# A nanobody interface with a bacterial DUF4376 domain-containing protein

The starting design is a nanobody (VHH) that sits across a helical surface and an adjoining loop of a bacterial DUF4376 domain-containing protein. All structures and binding effects described here are computed, not measured. Residues are numbered sequentially along each chain.

Target: MSHVWTVQALDYAVSSGGKTNVVGTVHWRATKTQGDDIVEVYGTVGLADPGDTFIEWAKVTQADAIAWAKAALGSDEVTRLEASLDAQLTEKITPTTGSGRPWAA

Starting design: EVQLVESGGGLVQAGGSLRLSCAASGRTSSINIMGWFRQAPGKERTFVARIYVLVDNTYYADSVKGRFTISRDNAKNTVYLQMNSLKPEDTAIYYCAATSSAYGFTDADYWGQGTQVTVSS

Computed backbone of the complex, before any changes:
């Protein structure tokens, strides 16, 4: 099983530094799945100005945005987030805690 | 600090191939992007290719697409540039560069000393 990263949205500035529709924020999500059990974490990262490596809005891919998000988070934080997904999935499959309302049963 | 050491440059005939290497050492855990720039005699230094360290996301200058391939070996903190179908206009000093930036690469934080690539016609 692997961690799956997706990008739910990109926020962009219509005009910035002489460029149009410049991505400034990545809304990322990471999931791990086993059978019907799915766990997730999500968040946002801000991006600095792209400079000469600017990718036009129409040409931005999800792979680009995932790379930007992971780089902005950094390797330690990506590792921590993925370990959190592993721990969450383990707890979901083999619970050691629980919650509920006994009066509703 | 990060140190970058290039190798693999040389003289090659047009149509030939070379593979450049860039080994990174020092505090490499902060590096997000590595890549290559080149500077021809009397010209400005220009972007060639870059790769994200955490993923295999690559980007190439139009002048090298389809001929050059950038790759990485994270266990060795090394980035490679495979240059195929070389042309005389590829003659330049090739610089390895690295940045802690997540997005831009133009003003890289660290630069190598450069390795000469000369393509004869």
């Amino acid at each position: 099983m692997s961690h799956v990263w997706t990008v739910q949205a990109l926020d962009y500035a219509v005009s910035s530094g002489g460029k149009t529709n410049v991505v400034g924020t990545v809304h990322w999500r990471a999931t791990k799945t086993q059978g019907d059990d799915i766990v997730e974490v999500y968040g946002t990262v801000g991006l600095a100005d792209p400079g000469d490596t600017f990718i036009e809005w129409a040409k931005v891919t999800q792979a680009d945005a995932i790379a930007w998000a992971k780089a902005a988070l950094g390797s330690d934080e990506v590792t921590r987030l993925e370990a959190s997904l592993d721990a969450q999935l383990t707890e979901k499959i083999t619970p050691t805690t629980g919650s509920g309302r006994p009066w509703a049963a | 600090e990060v140190q970058l050491v290039e190798s693999g440059g040389g003289l090659v005939q047009a149509g030939g191939s070379l593979r450049l290497s860039c080994a990174a050492s020092g505090r490499t855990s902060s590096i997000n992007i590595m890549g290559w720039f080149r500077q021809a005699p009397g010209k400005e230094r220009t972007f060639v290719a870059r790769i994200y360290v955490l993923v295999d996301n690559t980007y190439y200058a139009d002048s090298v697409k389809g001929r050059f391939t950038i790759s990485r070996d994270n266990a060795k903190n090394t980035v490679y540039l495979q240059m195929n179908s070389l042309k005389p206009e590829d003659t330049a000093i090739y610089y390895c560069a690295a940045t802690s930036s997540a997005y831009g690469f133009t003003d890289a934080d660290y630069w190598g000393q450069g390795t000469q690539v000369t393509v004869s016609s």

On the helical side, binder Y52, L54, V55 and N57 of CDR2 cover target D64, A67, W68, K70, A71 and S75, while N32 of CDR1 hydrogen-bonds to the backbone of target A71. In CDR3, A102 rests on target A71 and A72, Y103 lies against target L47, P50 and W68, and T106 meets target D52.

## CDR3 between the target's loop and helix

Candidate 1 carries A102->G. Binding-wise, this variant is predicted to be impaired. Alanine contacts target A71 and A72, whereas the glycine variant cannot be placed reliably. Losing the methyl group or loosening the backbone may unsettle CDR3 in this setting, and the starting design remains the running best.

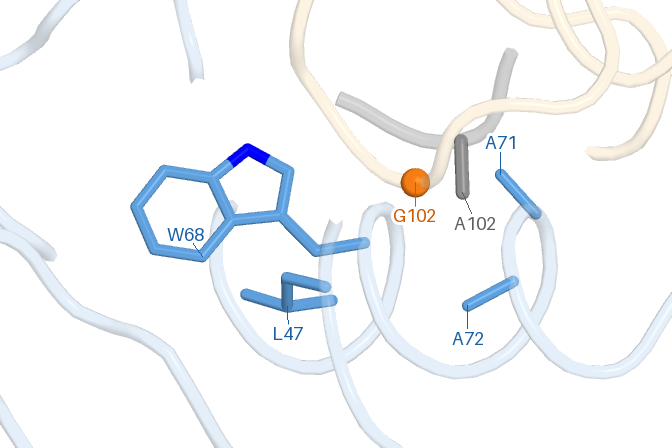
Binder A102->G near target L47, W68, A71 and A72, with the old side chain gray, the new one orange and target residues blue. Throughout, dashed lines are the polar contacts of just the one model drawn; only those that persist from model to model count as bonds in the text.

Candidate 2, carrying T106->R, is predicted to bind worse than the running best. Threonine lies against target D52 and hydrogen-bonds to its backbone. The much longer arginine may not fit that arrangement, but there is no dependable pose to confirm this.

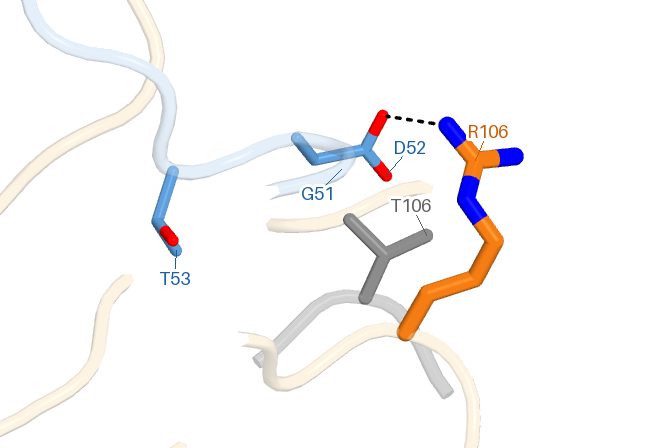
Binder T106->R beside target G51, D52 and T53.

Given Y103->I, candidate 3 is expected to show improved binding. Isoleucine keeps the contacts with target L47, P50 and W68 and adds A48, although the hydrogen bond from the binder backbone to target T53 disappears. Binder Y59 now touches T53. A compact aliphatic side chain seems to suit this largely nonpolar patch, and the swap is carried forward.

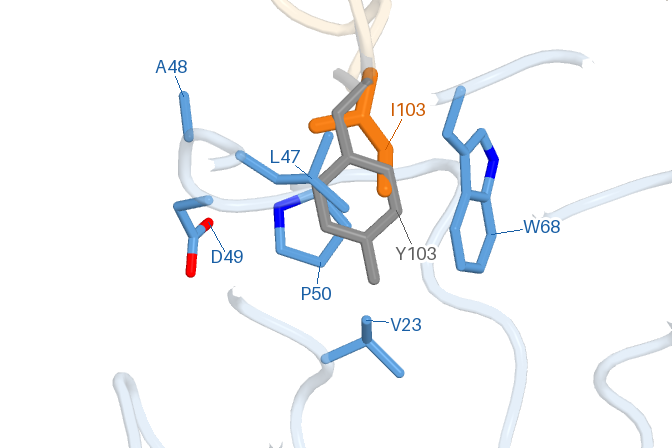
Binder Y103->I among target L47, A48, P50 and W68.

## CDR2 on the helical face

Candidate 4 combines V55->A/N57->H. Next to the running best, it is predicted to bind the target far better. Alanine stays on target A67 but gives up K70, while histidine preserves the hydrogen bond to target D64 and extends its packing from A67 to A63 as well. Binder L54 gains target G74, binder R50 replaces F47 and Y59 against target T53, and binder T106 loses its bond to the D52 backbone. The small side chain and the ring may together seat CDR2 better on the helix. Both swaps are kept.

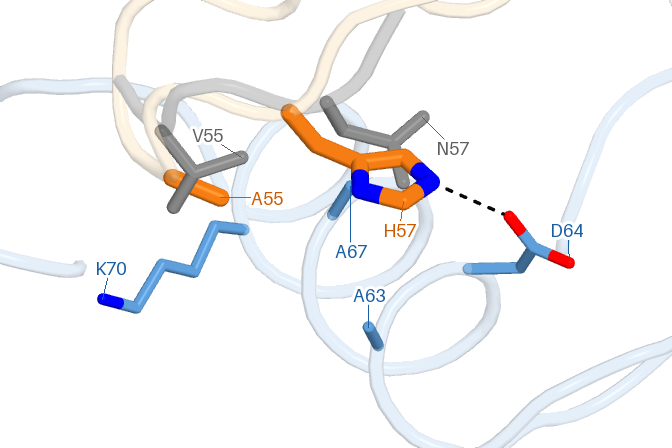
Binder V55->A/N57->H against target A63, D64, A67 and K70.

## CDR3 and its neighbours along the target loop

Candidate 5 applies T106->R to the new running best, and predicted binding improves. Here threonine bonds to target D52 through both its backbone and its side chain; arginine retains the backbone bond and the packing. A positive charge near the aspartate may help, although no salt bridge appears. The contrast with candidate 2 suggests that the effect depends on the intervening swaps. Arginine is carried forward.

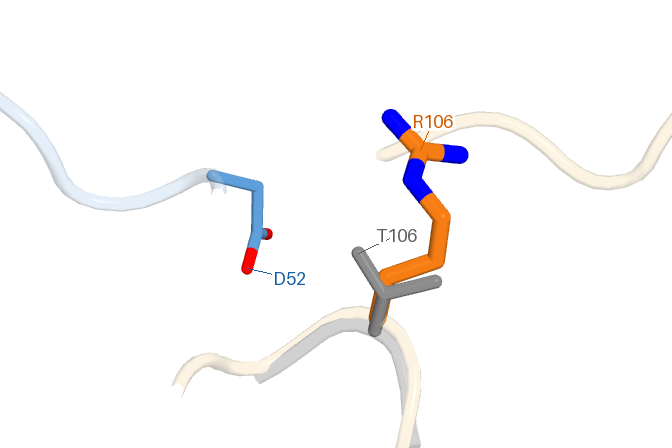
Binder T106->R next to target D52.

Candidate 6 carries F105->I and, in binding terms, is modelled as impaired. The backbone of F105 hydrogen-bonds to target D52, which isoleucine only grazes, and binder R106 loses its backbone bond too. The ring may hold this stretch of CDR3 in shape. Phenylalanine stays.

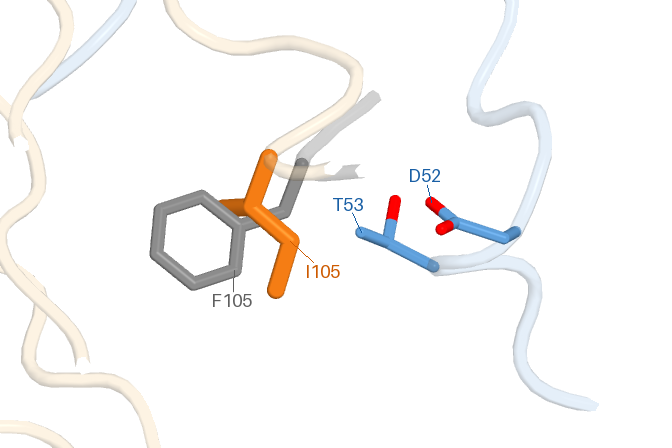
Binder F105->I near target D52 and T53.

Carrying N32->P/I103->L/G104->R, candidate 7 is predicted to bind far worse than the running best. Proline still touches target A71 but lacks the asparagine's hydrogen bond. Leucine contacts target L47, P50 and W68 and bonds through its backbone to T53, where isoleucine by now rests only on A48. Arginine at 104, like glycine, merely skims the target loop, and binder R106 gains a salt bridge with D52. The gains evidently do not compensate, but no single swap can be blamed.

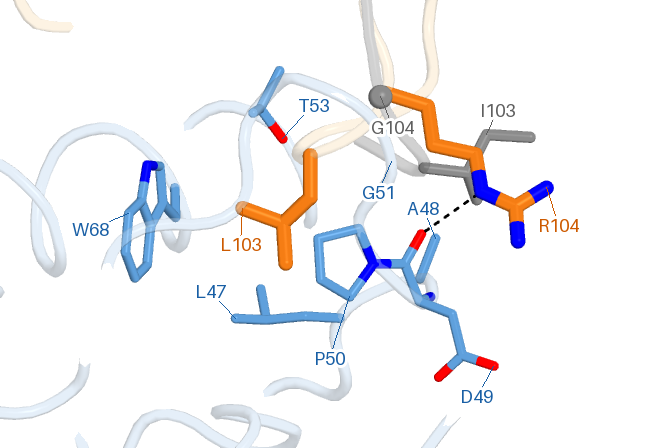
Binder I103->L/G104->R near target L47, P50, T53 and W68, with the old binder laid onto the new pose.

Given R50->Y/A102->F, the expected binding of candidate 8 is greatly diminished. Tyrosine loses the arginine's contact with target T53. Phenylalanine reaches target L47, A48, A71 and A72 from a position where alanine no longer makes a lasting contact. Binder Y52 gains a hydrogen bond to target W68 and I103 gains target L47, but binder F105 and R106 both lose their backbone bonds to D52. The added bulk may displace CDR3, though the two swaps are not separated. Neither is kept.

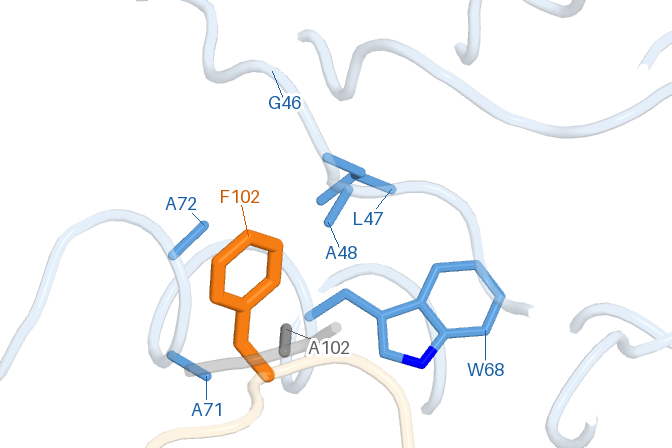
Binder A102->F among target L47, A48, W68, A71 and A72.

Candidate 9 combines S29->E/I31->T/A102->G. Compared with the running best, it is predicted to bind better. Position 29 trades a backbone hydrogen bond to target S75 for a glancing contact, position 31 has no persistent partner before or after, and glycine just brushes target A48 and D49. These contacts do not explain the gain. All three swaps are carried forward, including the glycine that is unfavorable alone in the starting design.

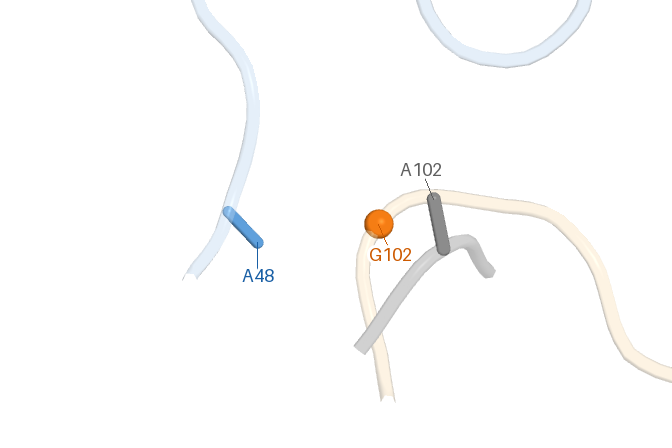
Binder A102->G beside target A48.

After G104->D in candidate 10, predicted binding deteriorates sharply. Glycine lies lightly along target D49 to T53, whereas aspartate presses on P50 and G51 and hydrogen-bonds to the G51 backbone. Binder I33 and F47 gain contacts with target A71 and T53, respectively, and binder R50 exchanges packing on T53 for a hydrogen bond. However, the backbone bonds from F105 and R106 to target D52 vanish. An acidic side chain probably both crowds and repels a loop that already bears D49 and D52, and glycine stays.

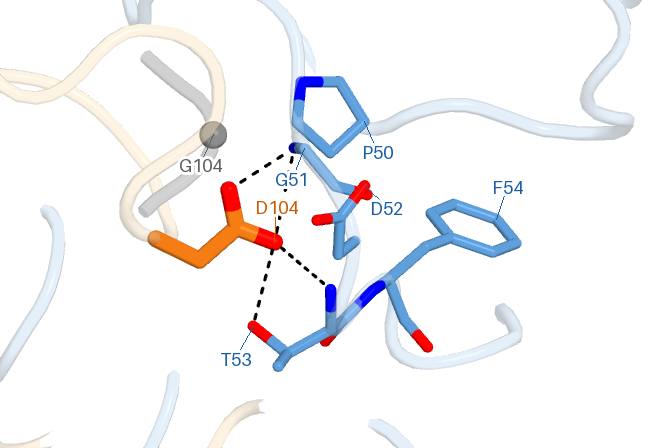
Binder G104->D near target P50, G51, D52 and T53, with the old binder laid onto the new pose.

## Aromatic side chains across the site

Candidate 11 carries Y52->F in the binder. Binding-wise, it is predicted to be impaired. Both rings lie on target A67, W68 and A71, and binder R106 even gains a salt bridge with target D52, so the contacts leave the loss unexplained. The hydroxyl bonds to W68 in some other designs, which hints at a useful polar role. Tyrosine is retained.

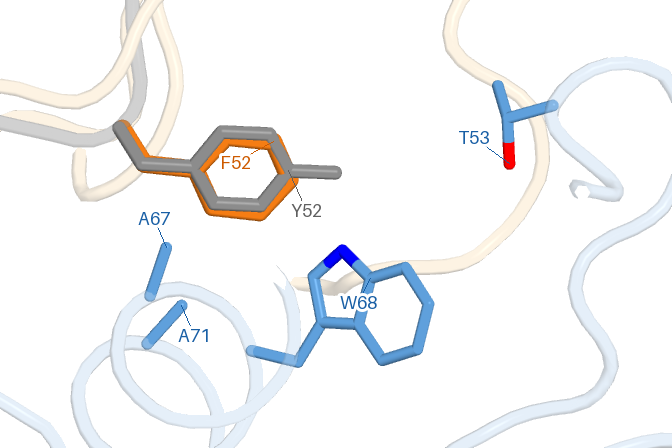
Binder Y52->F near target T53, A67, W68 and A71.

Carrying H57->N, candidate 12 is modelled as binding far worse than the running best. Histidine covers target A63 and A67 and bonds to D64, while the reverted design has no trustworthy pose. Because asparagine also bonds to D64 in the starting design, the ring's broader packing is the likelier advantage.

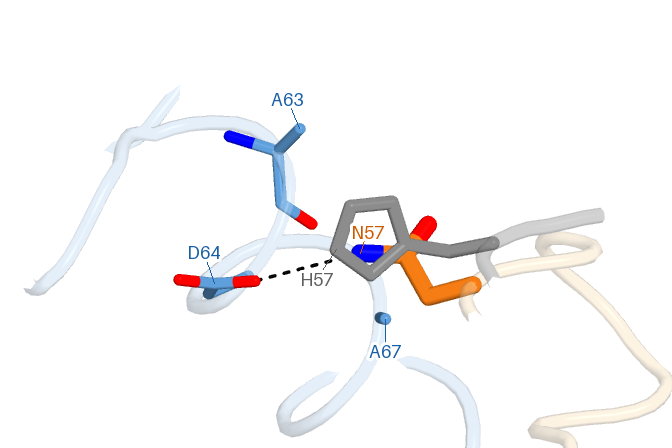
Binder H57->N by target A63, D64 and A67.

Given F105->L, candidate 13 is expected to have much diminished binding. Leucine only brushes target T53, and the backbone bonds from positions 105 and 106 to target D52 are lost, although binder I33 and I103 gain target A71 and P50, respectively. Isoleucine breaks the same bonds, so hydrophobicity alone appears unable to replace the phenylalanine ring.

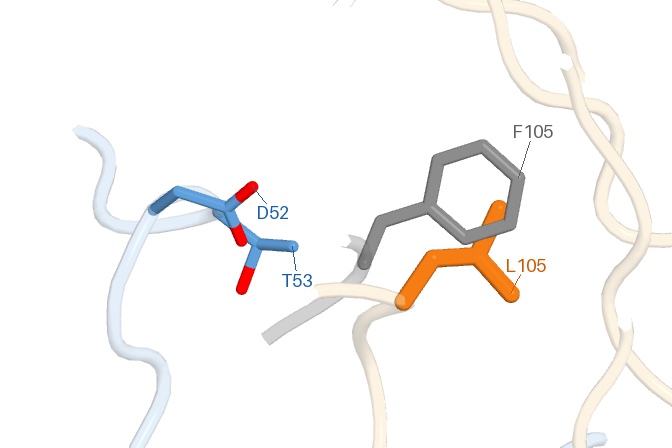
Binder F105->L near target D52 and T53.

## Around target K70 and A71

Candidate 14 carries I33->L. Next to the running best, it is predicted to bind far worse. The faint contact of isoleucine with target A71 disappears, binder I103 gains target L47 and W68, and binder R106 loses its backbone bond to D52. So large an effect from so marginal a contact suggests that the β-branched side chain supports the neighbouring binder loops.

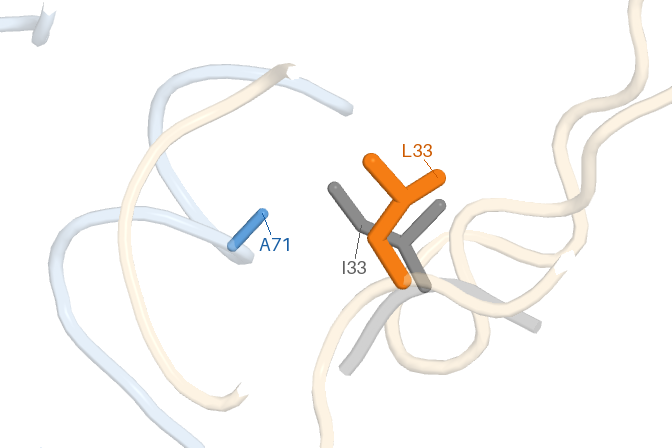
Binder I33->L beside target A71.

After A55->V in candidate 15, computed binding deteriorates markedly. Valine touches target K70 as well as A67, and binder I33 settles on target A71, but binder L54 loses target G74. This mirrors candidate 4 and suggests that the extra methyl groups prop CDR2 away from the helix. Alanine stays.

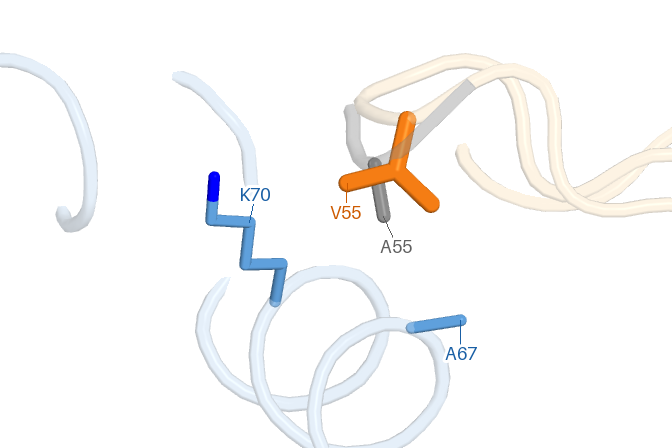
Binder A55->V against target A67 and K70.

Candidate 16 combines I33->L/L54->E/R106->H, and its predicted binding is severely impaired. In the running best, L54 lies on target K70, G74 and S75 with a backbone bond to K70, R106 holds target D52, and I33 grazes target A71. The variant cannot be positioned with confidence. Since I33->L is very costly alone, the effects of the other two swaps remain unknown.

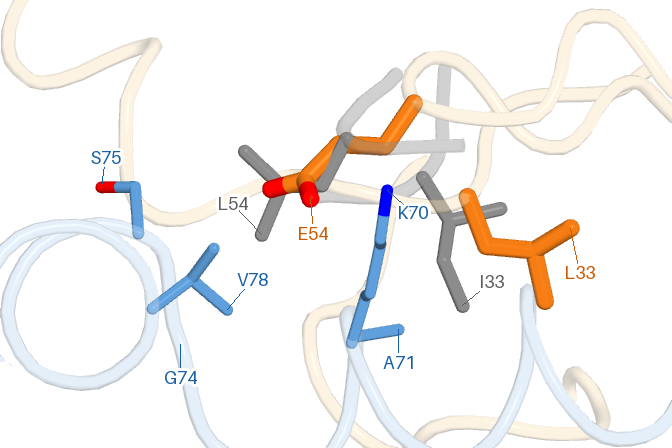
Binder I33->L/L54->E near target K70, A71, G74, S75 and V78.

## The interface as a whole

The overall best is candidate 9, which differs from the start by S29->E/I31->T/V55->A/N57->H/A102->G/Y103->I/T106->R. It is predicted to bind far better than the starting design, and its interface is modelled with confidence.

Final design: EVQLVESGGGLVQAGGSLRLSCAASGRTESTNIMGWFRQAPGKERTFVARIYVLADHTYYADSVKGRFTISRDNAKNTVYLQMNSLKPEDTAIYYCAATSSGIGFRDADYWGQGTQVTVSS

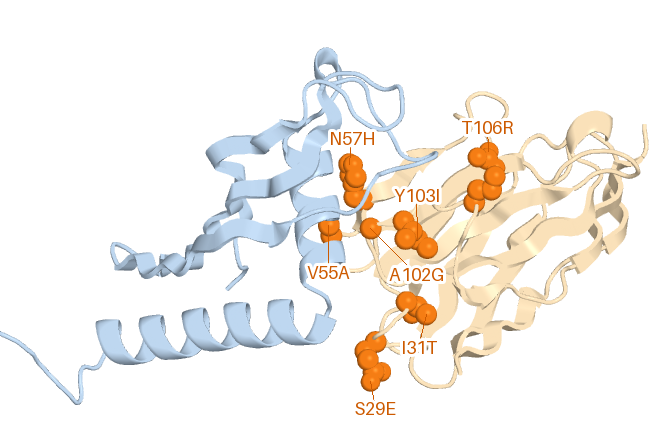
The final complex, with the target pale blue, the binder pale orange and side chains that differ from the start as orange spheres.

On the target's helical face, the predictions favor a closely fitted CDR2: a small alanine at binder position 55, a histidine at 57 that both packs and bonds to target D64, and tyrosine over phenylalanine at 52. Binder L54 covers target K70, G74 and S75, binder Y59 also bonds to D64, and binder N32 and S101 bond to the backbone of target A71, although none of these is varied alone.

Along the target loop, they favor a CDR3 whose backbone reaches D52. That means glycine at binder position 104 and phenylalanine at 105, with isoleucine over tyrosine at 103 and, once the swaps at 55, 57 and 103 are present, arginine at 106. They disfavor aspartate at 104, aliphatic replacements at 105, leucine at 33 and added bulk at 55. Extra packing or a new salt bridge is no assurance of better predicted binding, and every candidate seen to lose the bond from the R106 backbone to target D52 falls behind the running best.